Changes to a minibinder against a winged-helix DNA-binding domain

The binder covered a patch of a Bacillota winged-helix DNA-binding domain protein formed by its N-terminus, a helix rich in small nonpolar residues, and a C-terminal stretch bearing tyrosines and arginines. The binder's first and third helices faced this surface. All structures and all effects on binding were computed, not measured.

Target: MKLPMRFRILHLISEKENMGVDEVMEALRPEYGGERQWKRGVIYDHLRALKAVGMIETTDVSLDEKGNLVEKFKITDYGKSRLRYLPEGWSN

Starting binder: DIKEFINDIFDDAFDEAIDIIKNGGSKEDIRRAAPSIISKAIRKFRKFRKEEGDDDDDDAIIFYKELEFLEDWFEYYIKKQ

In silico complex, binder last:
């Protein structure tokens, strides 16, 4: 059984600084690429929820080639404390 | 501050679940405890808001978004082999 996507996203951001929705999408593709929840909008909503509760924070806001706003994130100390509750054997 | 209190509520909730595991509790013990842990968190939040006169809807939104995170953890842990 896969980790809940919101937990998996938090873990991804703990592993690498300055991840945005597109980086998270690509990282999750091997695990979630065949699932209906693997959509940019769904992943962005998870990122917004994690930010709202204080587990991640914005590190960068920029524009892409098409002029779209790109937001990147890093994990907070609070977010790290929540990762400690991942069951043993989940990852590495 | 209210956000720090919310953080403490969920620290206590997760710690209670982990203590059951550390004391040799089964997945079934966690499943039975989850409603009590969740309702305790809700009662602590409501009591604190009442005592502090906090009527900010954004605080409630933050609390319930983290409650979803706790509920997802329970569902995952109980169903995982």
């Amino acid at each position: 059984m896969k980790l809940p996507m919101r937990f998996r996203i938090l873990h991804l951001i703990s592993e690498k600084e300055n991840m945005g929705v597109d980086e998270v999408m690509e990282a999750l593709r091997p695990e979630y690429g065949g699932e209906r929840q693997w959509k940019r909008g769904v992943i962005y909503d998870h990122l917004r929820a994690l930010k709202a509760v204080g587990m991640i924070e914005t590190t960068d806001v920029s524009l892409d080639e098409k002029g779209n706003l790109v937001e990147k994130f890093k994990i907070t100390d609070y977010g790290k404390s929540r990762l400690r509750y991942l069951p043993e054997g989940w990852s590495n | 501050d209210i956000k720090e209190f919310i953080n403490d509520i969920f620290d206590d909730a997760f710690d209670e679940a982990i203590d059951i595991i550390k004391n040799g509790g089964s997945k079934e013990d966690i499943r039975r405890a989850a409603p009590s842990i969740i309702s305790k968190a809700i009662r602590k939040f409501r009591k604190f808001r009442k005592e502090e006169g906090d009527d900010d809807d954004d605080d409630a939104i933050i609390f319930y978004k983290e409650l979803e995170f706790l509920e997802d953890w329970f569902e995952y842990y109980i169903k995982k082999q």

The first variant combined Phe10Leu, Glu68Gly and Lys80Arg in the binder. Phe10 had grazed the target's Tyr78 and Arg82, Glu68 had formed a salt bridge with Arg6, and Lys80 had rested on Pro87. The predicted effect was strongly negative, with no reliable pose. Glycine may have both removed the salt bridge and loosened the helix.

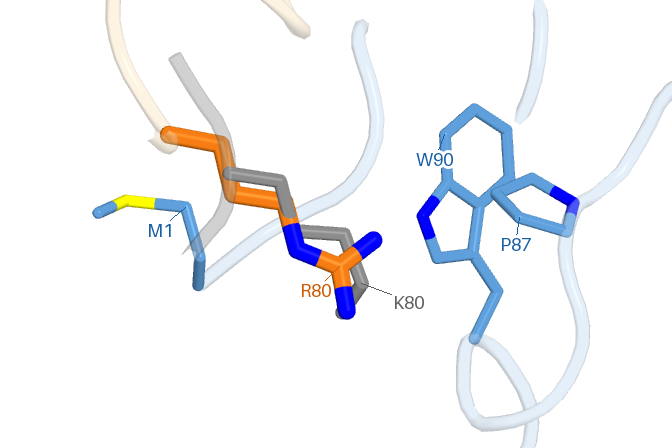
Lys80Arg near target Met1, Pro87 and Trp90, with the old side chain gray, the new one orange and target residues blue. Here and below, any dashes link polar atoms that lie close in one sampled model; the discussion ignores those that don't recur across predictions.

Glu66Asp shortened a side chain that lay against the target's Val53, Met55 and Tyr78, hydrogen-bonded to Tyr78 and paired with Arg82. It was predicted to weaken binding, and the binder could not be placed confidently. Since the charge was unchanged, reach probably mattered.

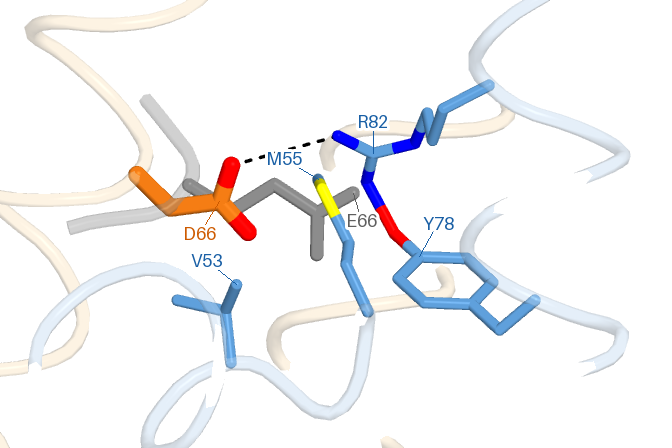
Glu66Asp with target Val53, Met55, Tyr78 and Arg82.

Next came Phe10Met, Phe14Met and Asp72Gly. Phe10 had brushed the target, Phe14 had leaned on its Arg82 and Tyr85, and Asp72 on its Pro4. The set was expected to hurt badly and gave no dependable pose. Lost aromatic packing or a more flexible helix could have been responsible.

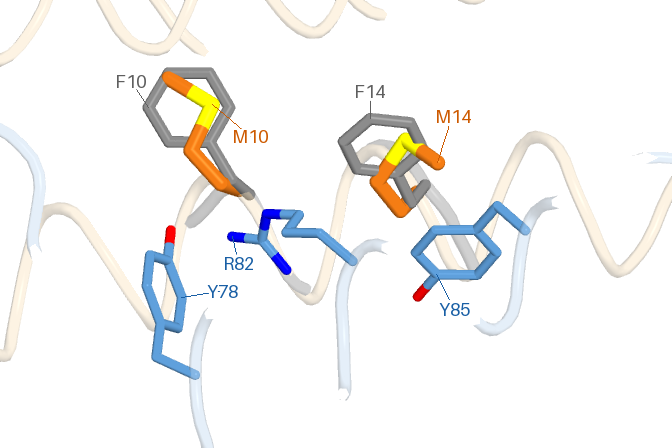
Phe14Met and Phe10Met with target Tyr78, Arg82 and Tyr85.

Lys65Phe replaced a lysine lying on the target's Ala49. This variant underperformed in silico. The ring touched Arg6, Ala49, Leu50 and Val53, and binder Asp72 gained a salt bridge to Arg6, while Glu66 lost contact with Met55. These mostly added contacts did not explain the decline.

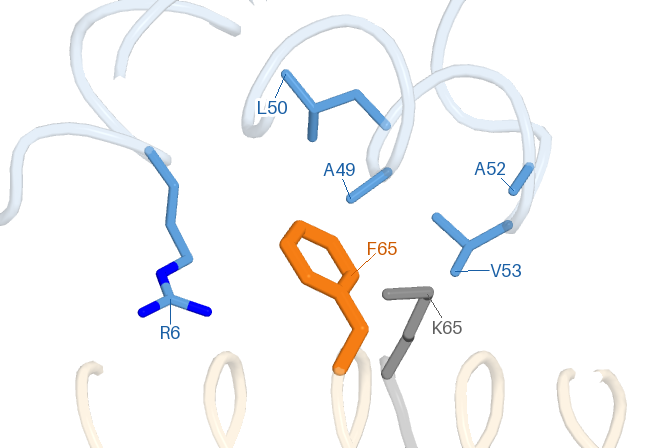
Lys65Phe with target Arg6, Ala49, Leu50, Ala52 and Val53.

Glu66Lys, Phe69Met and Asp72Asn were tried together. Glu66 had engaged the target's Tyr78 and Arg82, Phe69 had nestled among Arg6, Phe7, Leu10, Met55 and Arg82, and Asp72 had met Pro4. Binding was predicted to weaken sharply, and the pose was uncertain. A positive charge facing Arg82 was a plausible cause.

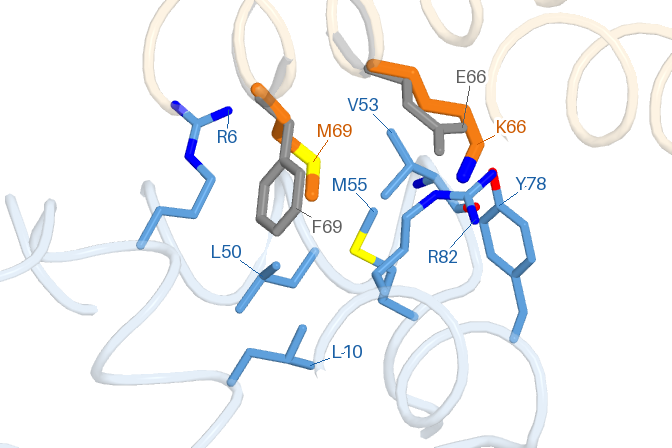
Phe69Met and Glu66Lys, laid onto the earlier pose, near target Arg6, Met55, Tyr78 and Arg82.

Another variant carried Glu75Gln, Tyr76Ser and Lys80Arg. Glu75 had made no lasting target contact, Tyr76 had spread across the target's Met1, Lys2, Leu3, Pro4 and Pro87, and Lys80 had adjoined Pro87. The predicted effect was negative, with no trustworthy pose. Serine was probably too small to cover the N-terminal segment.

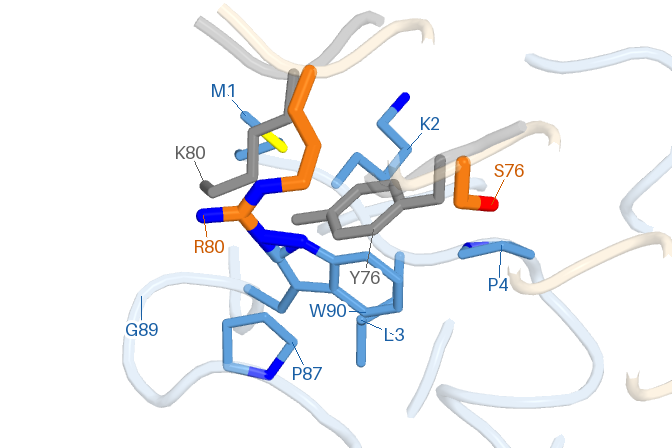
Tyr76Ser and Lys80Arg with target Met1 through Pro4 and Pro87.

Phe69Val exchanged the ring seated by the target's Phe7, Leu10 and Met55 for a short, branched side chain. It was expected to hurt greatly, and no convincing complex emerged. Valine likely could not reach into this hollow, and it also suits helices poorly.

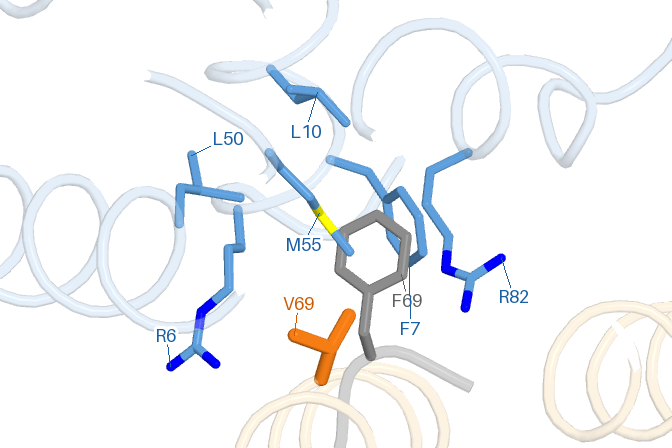
Phe69Val with target Arg6, Phe7, Leu10, Leu50, Met55 and Arg82.

Ile18Phe altered a residue that rested against the target's Tyr85. It was predicted to strengthen binding and was carried forward in the best design so far. Phenylalanine kept the same partner, perhaps offering the tyrosine ring a broader surface.

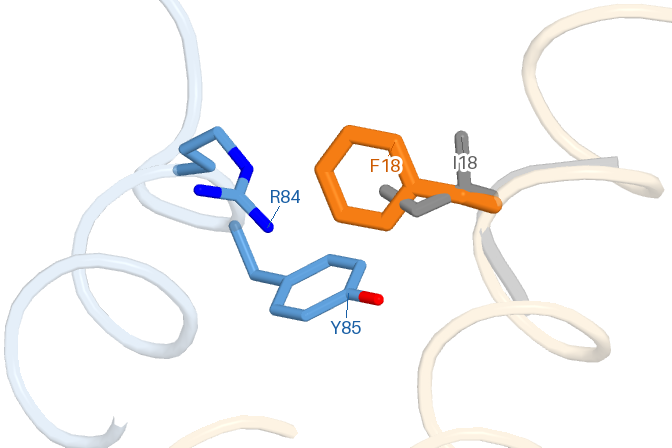
Ile18Phe with target Arg84 and Tyr85.

Phe10Tyr, Asp15Tyr and Ile62Val followed. Phe10 had lain at the margin of the interface, Asp15 had hydrogen-bonded to the target's Tyr85, and Ile62 had touched Val53. The variant underperformed the best design so far by a wide margin in silico and lacked a reliable pose. Replacing Tyr85's hydrogen-bond partner with a bulky ring may have contributed.

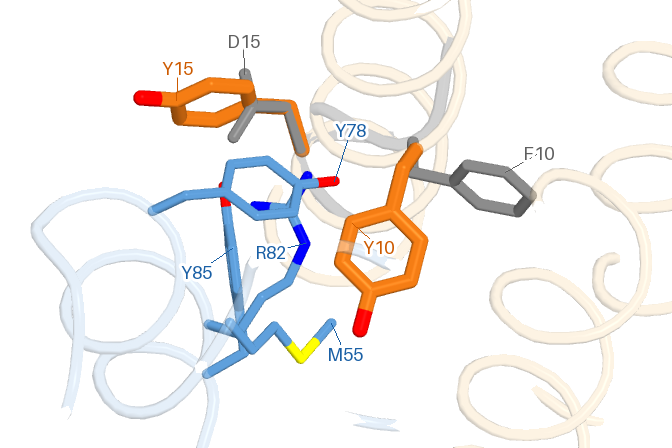
Phe10Tyr and Asp15Tyr, laid onto the earlier pose, with target Met55, Tyr78, Arg82 and Tyr85.

Tyr76Phe removed the hydroxyl from the ring covering the target's N-terminus and Pro87. The predicted effect was negative. Phenylalanine touched the same residues, so the contacts offered no explanation, though a polar tip may suit this edge of the interface.

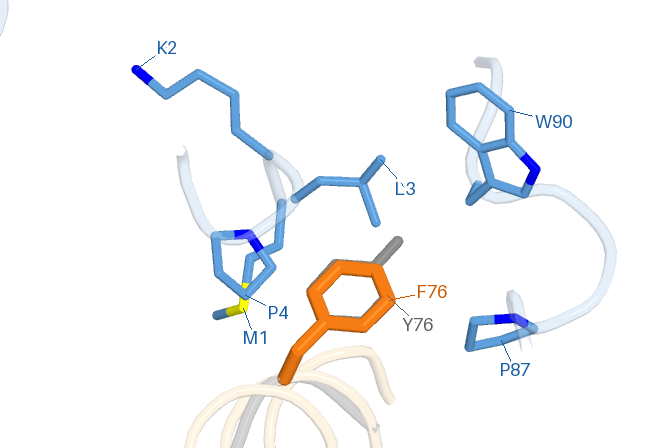
Tyr76Phe with target Met1 through Pro4, Pro87 and Trp90.

Glu66Lys was then joined with Tyr76Glu and Lys80Glu. Glu66 had paired with the target's Arg82, Tyr76 had covered its N-terminus, and Lys80 now only skimmed Met1, Glu88, Gly89 and Trp90. This was expected to hurt severely, and the binder's placement was unresolved. Charge reversal beside Arg82 and loss of the ring were both plausible causes.

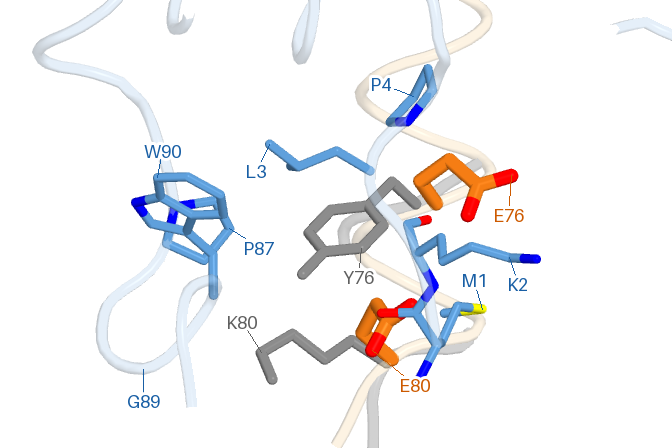
Tyr76Glu and Lys80Glu, laid onto the earlier pose, with target Met1 through Pro4, Pro87 and Trp90.

Asp11Gly, Phe14His and Phe69Val affected, respectively, a salt bridge to the target's Arg82, packing against Arg82 and Tyr85, and the hollow beside Phe7. They were predicted to weaken binding greatly, leaving no credible pose. Phe69Val alone had been similarly damaging, so little could be inferred about the other changes.

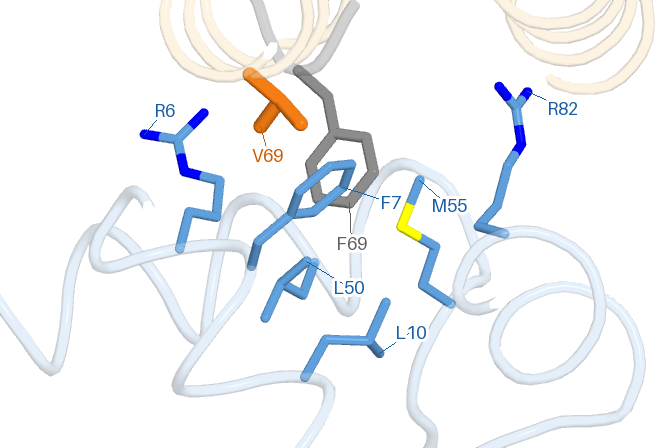
Phe69Val near target Arg6, Phe7, Leu10, Leu50, Met55 and Arg82.

Arg46Ile fell in the binder's second helix, at a residue with no persistent target contact. The predicted effect was strongly negative, and the pose was uncertain. Interface contacts could not account for this; the arginine may have supported the binder's own fold.

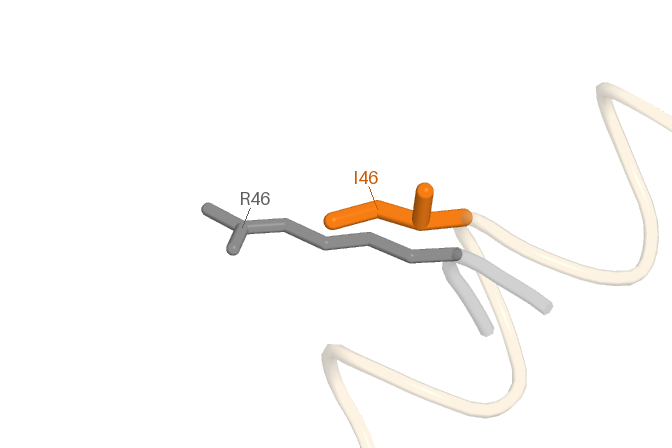
Arg46Ile, with no target residue close enough to be drawn.

Asn7Val, Asp15Val and Ile62Met came next. Asn7 had lain against the target's Tyr78 and made a backbone-involving hydrogen bond with Arg82, Asp15 had bonded to Tyr85, and Ile62 had met Val53. The variant heavily underperformed in silico, without a dependable pose. Valine side chains cannot hydrogen-bond, and two of them may also have destabilized the first helix.

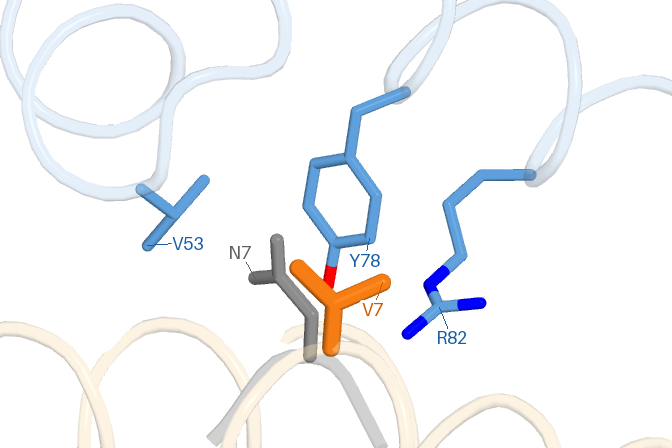
Asn7Val with target Val53, Tyr78 and Arg82.

A further variant combined Asn7Gln, Ile21Val and Phe69Met. Asn7 had contacted the target's Tyr78 and Arg82, Ile21 had no steady partner there, and Phe69 had filled the hollow by Phe7. It was predicted to strengthen binding greatly and became the best design so far.

Gln7 stayed on Tyr78 and hydrogen-bonded to the backbone of Val53, Met69 touched Arg6, Phe7, Leu50 and Met55, and Val21 remained off the interface. Binder Phe14 gained contact with Phe7 and Asp15 packed against Tyr85, while Glu66 left Met55. Glutamine's reach and methionine's flexibility may have improved the fit, though neither was tested alone. Methionine's presence here suggested that the earlier Glu66Lys, Phe69Met and Asp72Asn variant had suffered mainly from its other changes.

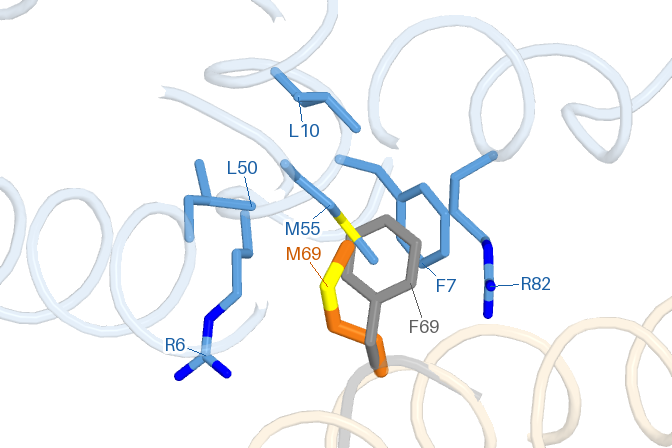
Phe69Met with target Arg6, Phe7, Leu10, Leu50, Met55 and Arg82.

Asp1Ser, Lys65Tyr and Tyr77Trp were then introduced. Asp1 had no stable target contact, Lys65 now lay on Ala49 with a backbone-involving hydrogen bond to Arg6, and Tyr77 had rested on Pro87. The set was expected to help, and all three changes were kept.

Tyr65 covered the target's Ala49, Ala52 and Val53, Trp77 stayed on Pro87, and Ser1 remained clear. Binder Lys3 gained a hydrogen bond to the backbone of Ala52. Since phenylalanine at position 65 had fared worse in an earlier background, a ring alone seemed insufficient; the hydroxyl, the new background or the accompanying changes could have made the difference.

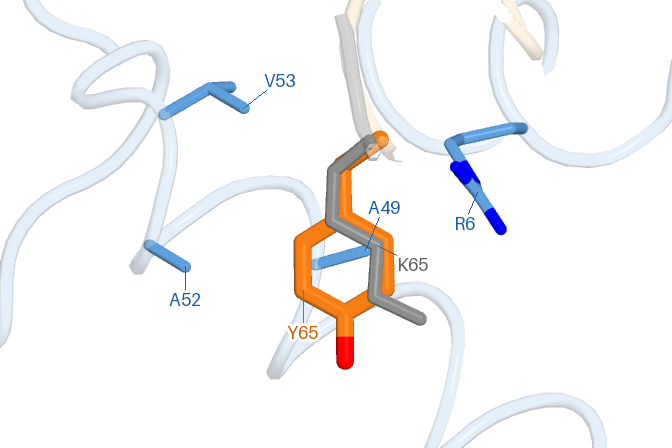
Lys65Tyr with target Arg6, Ala49, Ala52 and Val53.

Lys3Tyr, Tyr76Trp and Lys79Ile were combined in another variant. Lys3 had bonded to the target's Ala52 backbone and touched Val53, Tyr76 had covered the N-terminus and Pro87, and Lys79 had met Met1. The predicted effect was negative.

Trp76 kept most of the packing and hydrogen-bonded to the backbone of Lys2. However, Tyr3 only grazed Ala52, Ile79 had no lasting contact, and Gln7 lost its bond to Val53. These losses probably outweighed the gain.

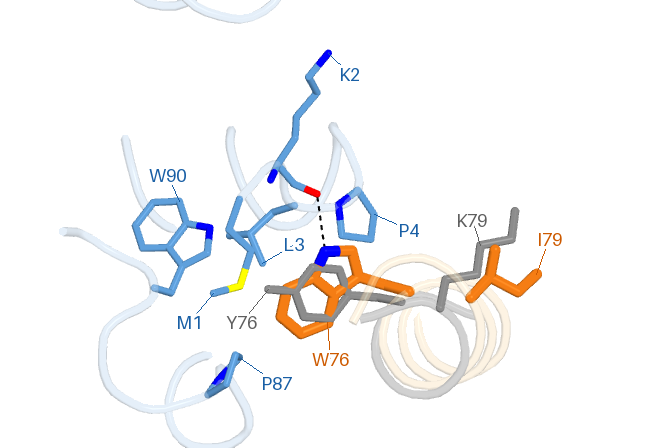
Tyr76Trp and Lys79Ile with target Met1 through Pro4, Pro87 and Trp90.

The best design overall carried Asp1Ser, Asn7Gln, Ile18Phe, Ile21Val, Lys65Tyr, Phe69Met and Tyr77Trp. It far outperformed the starting binder in silico, with a confidently modelled interface.

Final binder: SIKEFIQDIFDDAFDEAFDIVKNGGSKEDIRRAAPSIISKAIRKFRKFRKEEGDDDDDDAIIFYYELEMLEDWFEYWIKKQ

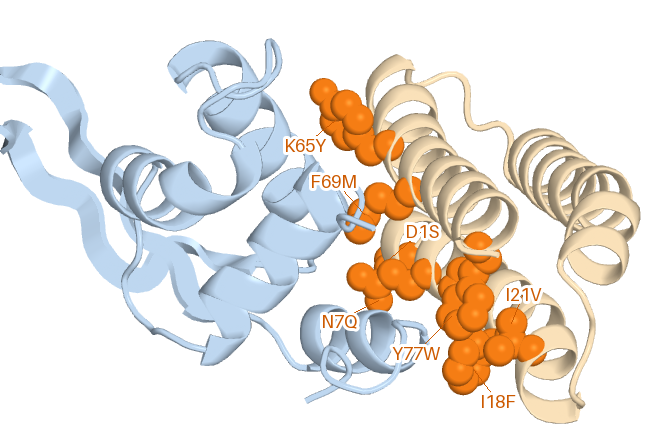
The final complex, with the target pale blue, the binder pale orange and side chains that differ from the start as orange spheres.

The predictions favored a long nonpolar side chain at binder position 69, reaching the target's Phe7 and Met55, with aromatic residues around it: Phe14 and Phe18 on Tyr85, Trp73 by Phe7, Tyr76 across the N-terminus and Trp77 on Pro87. They also favored glutamate at position 66, long enough to engage Tyr78 and Arg82. The best design retained Asp11 facing Arg82, Glu68 facing Arg6 and Asp15 bonding to Tyr85. It covered Ala52 and Val53 with Ile62 and Tyr65, while Lys3 and Gln7 bonded to their backbone, although support for these choices came only from combined changes.

The predictions disfavored aspartate at 66, valine at 69, phenylalanine at 65 or 76, and isoleucine at 46, away from the interface. Less directly, they argued against a positive charge at 66 and glycine within the contacting helices.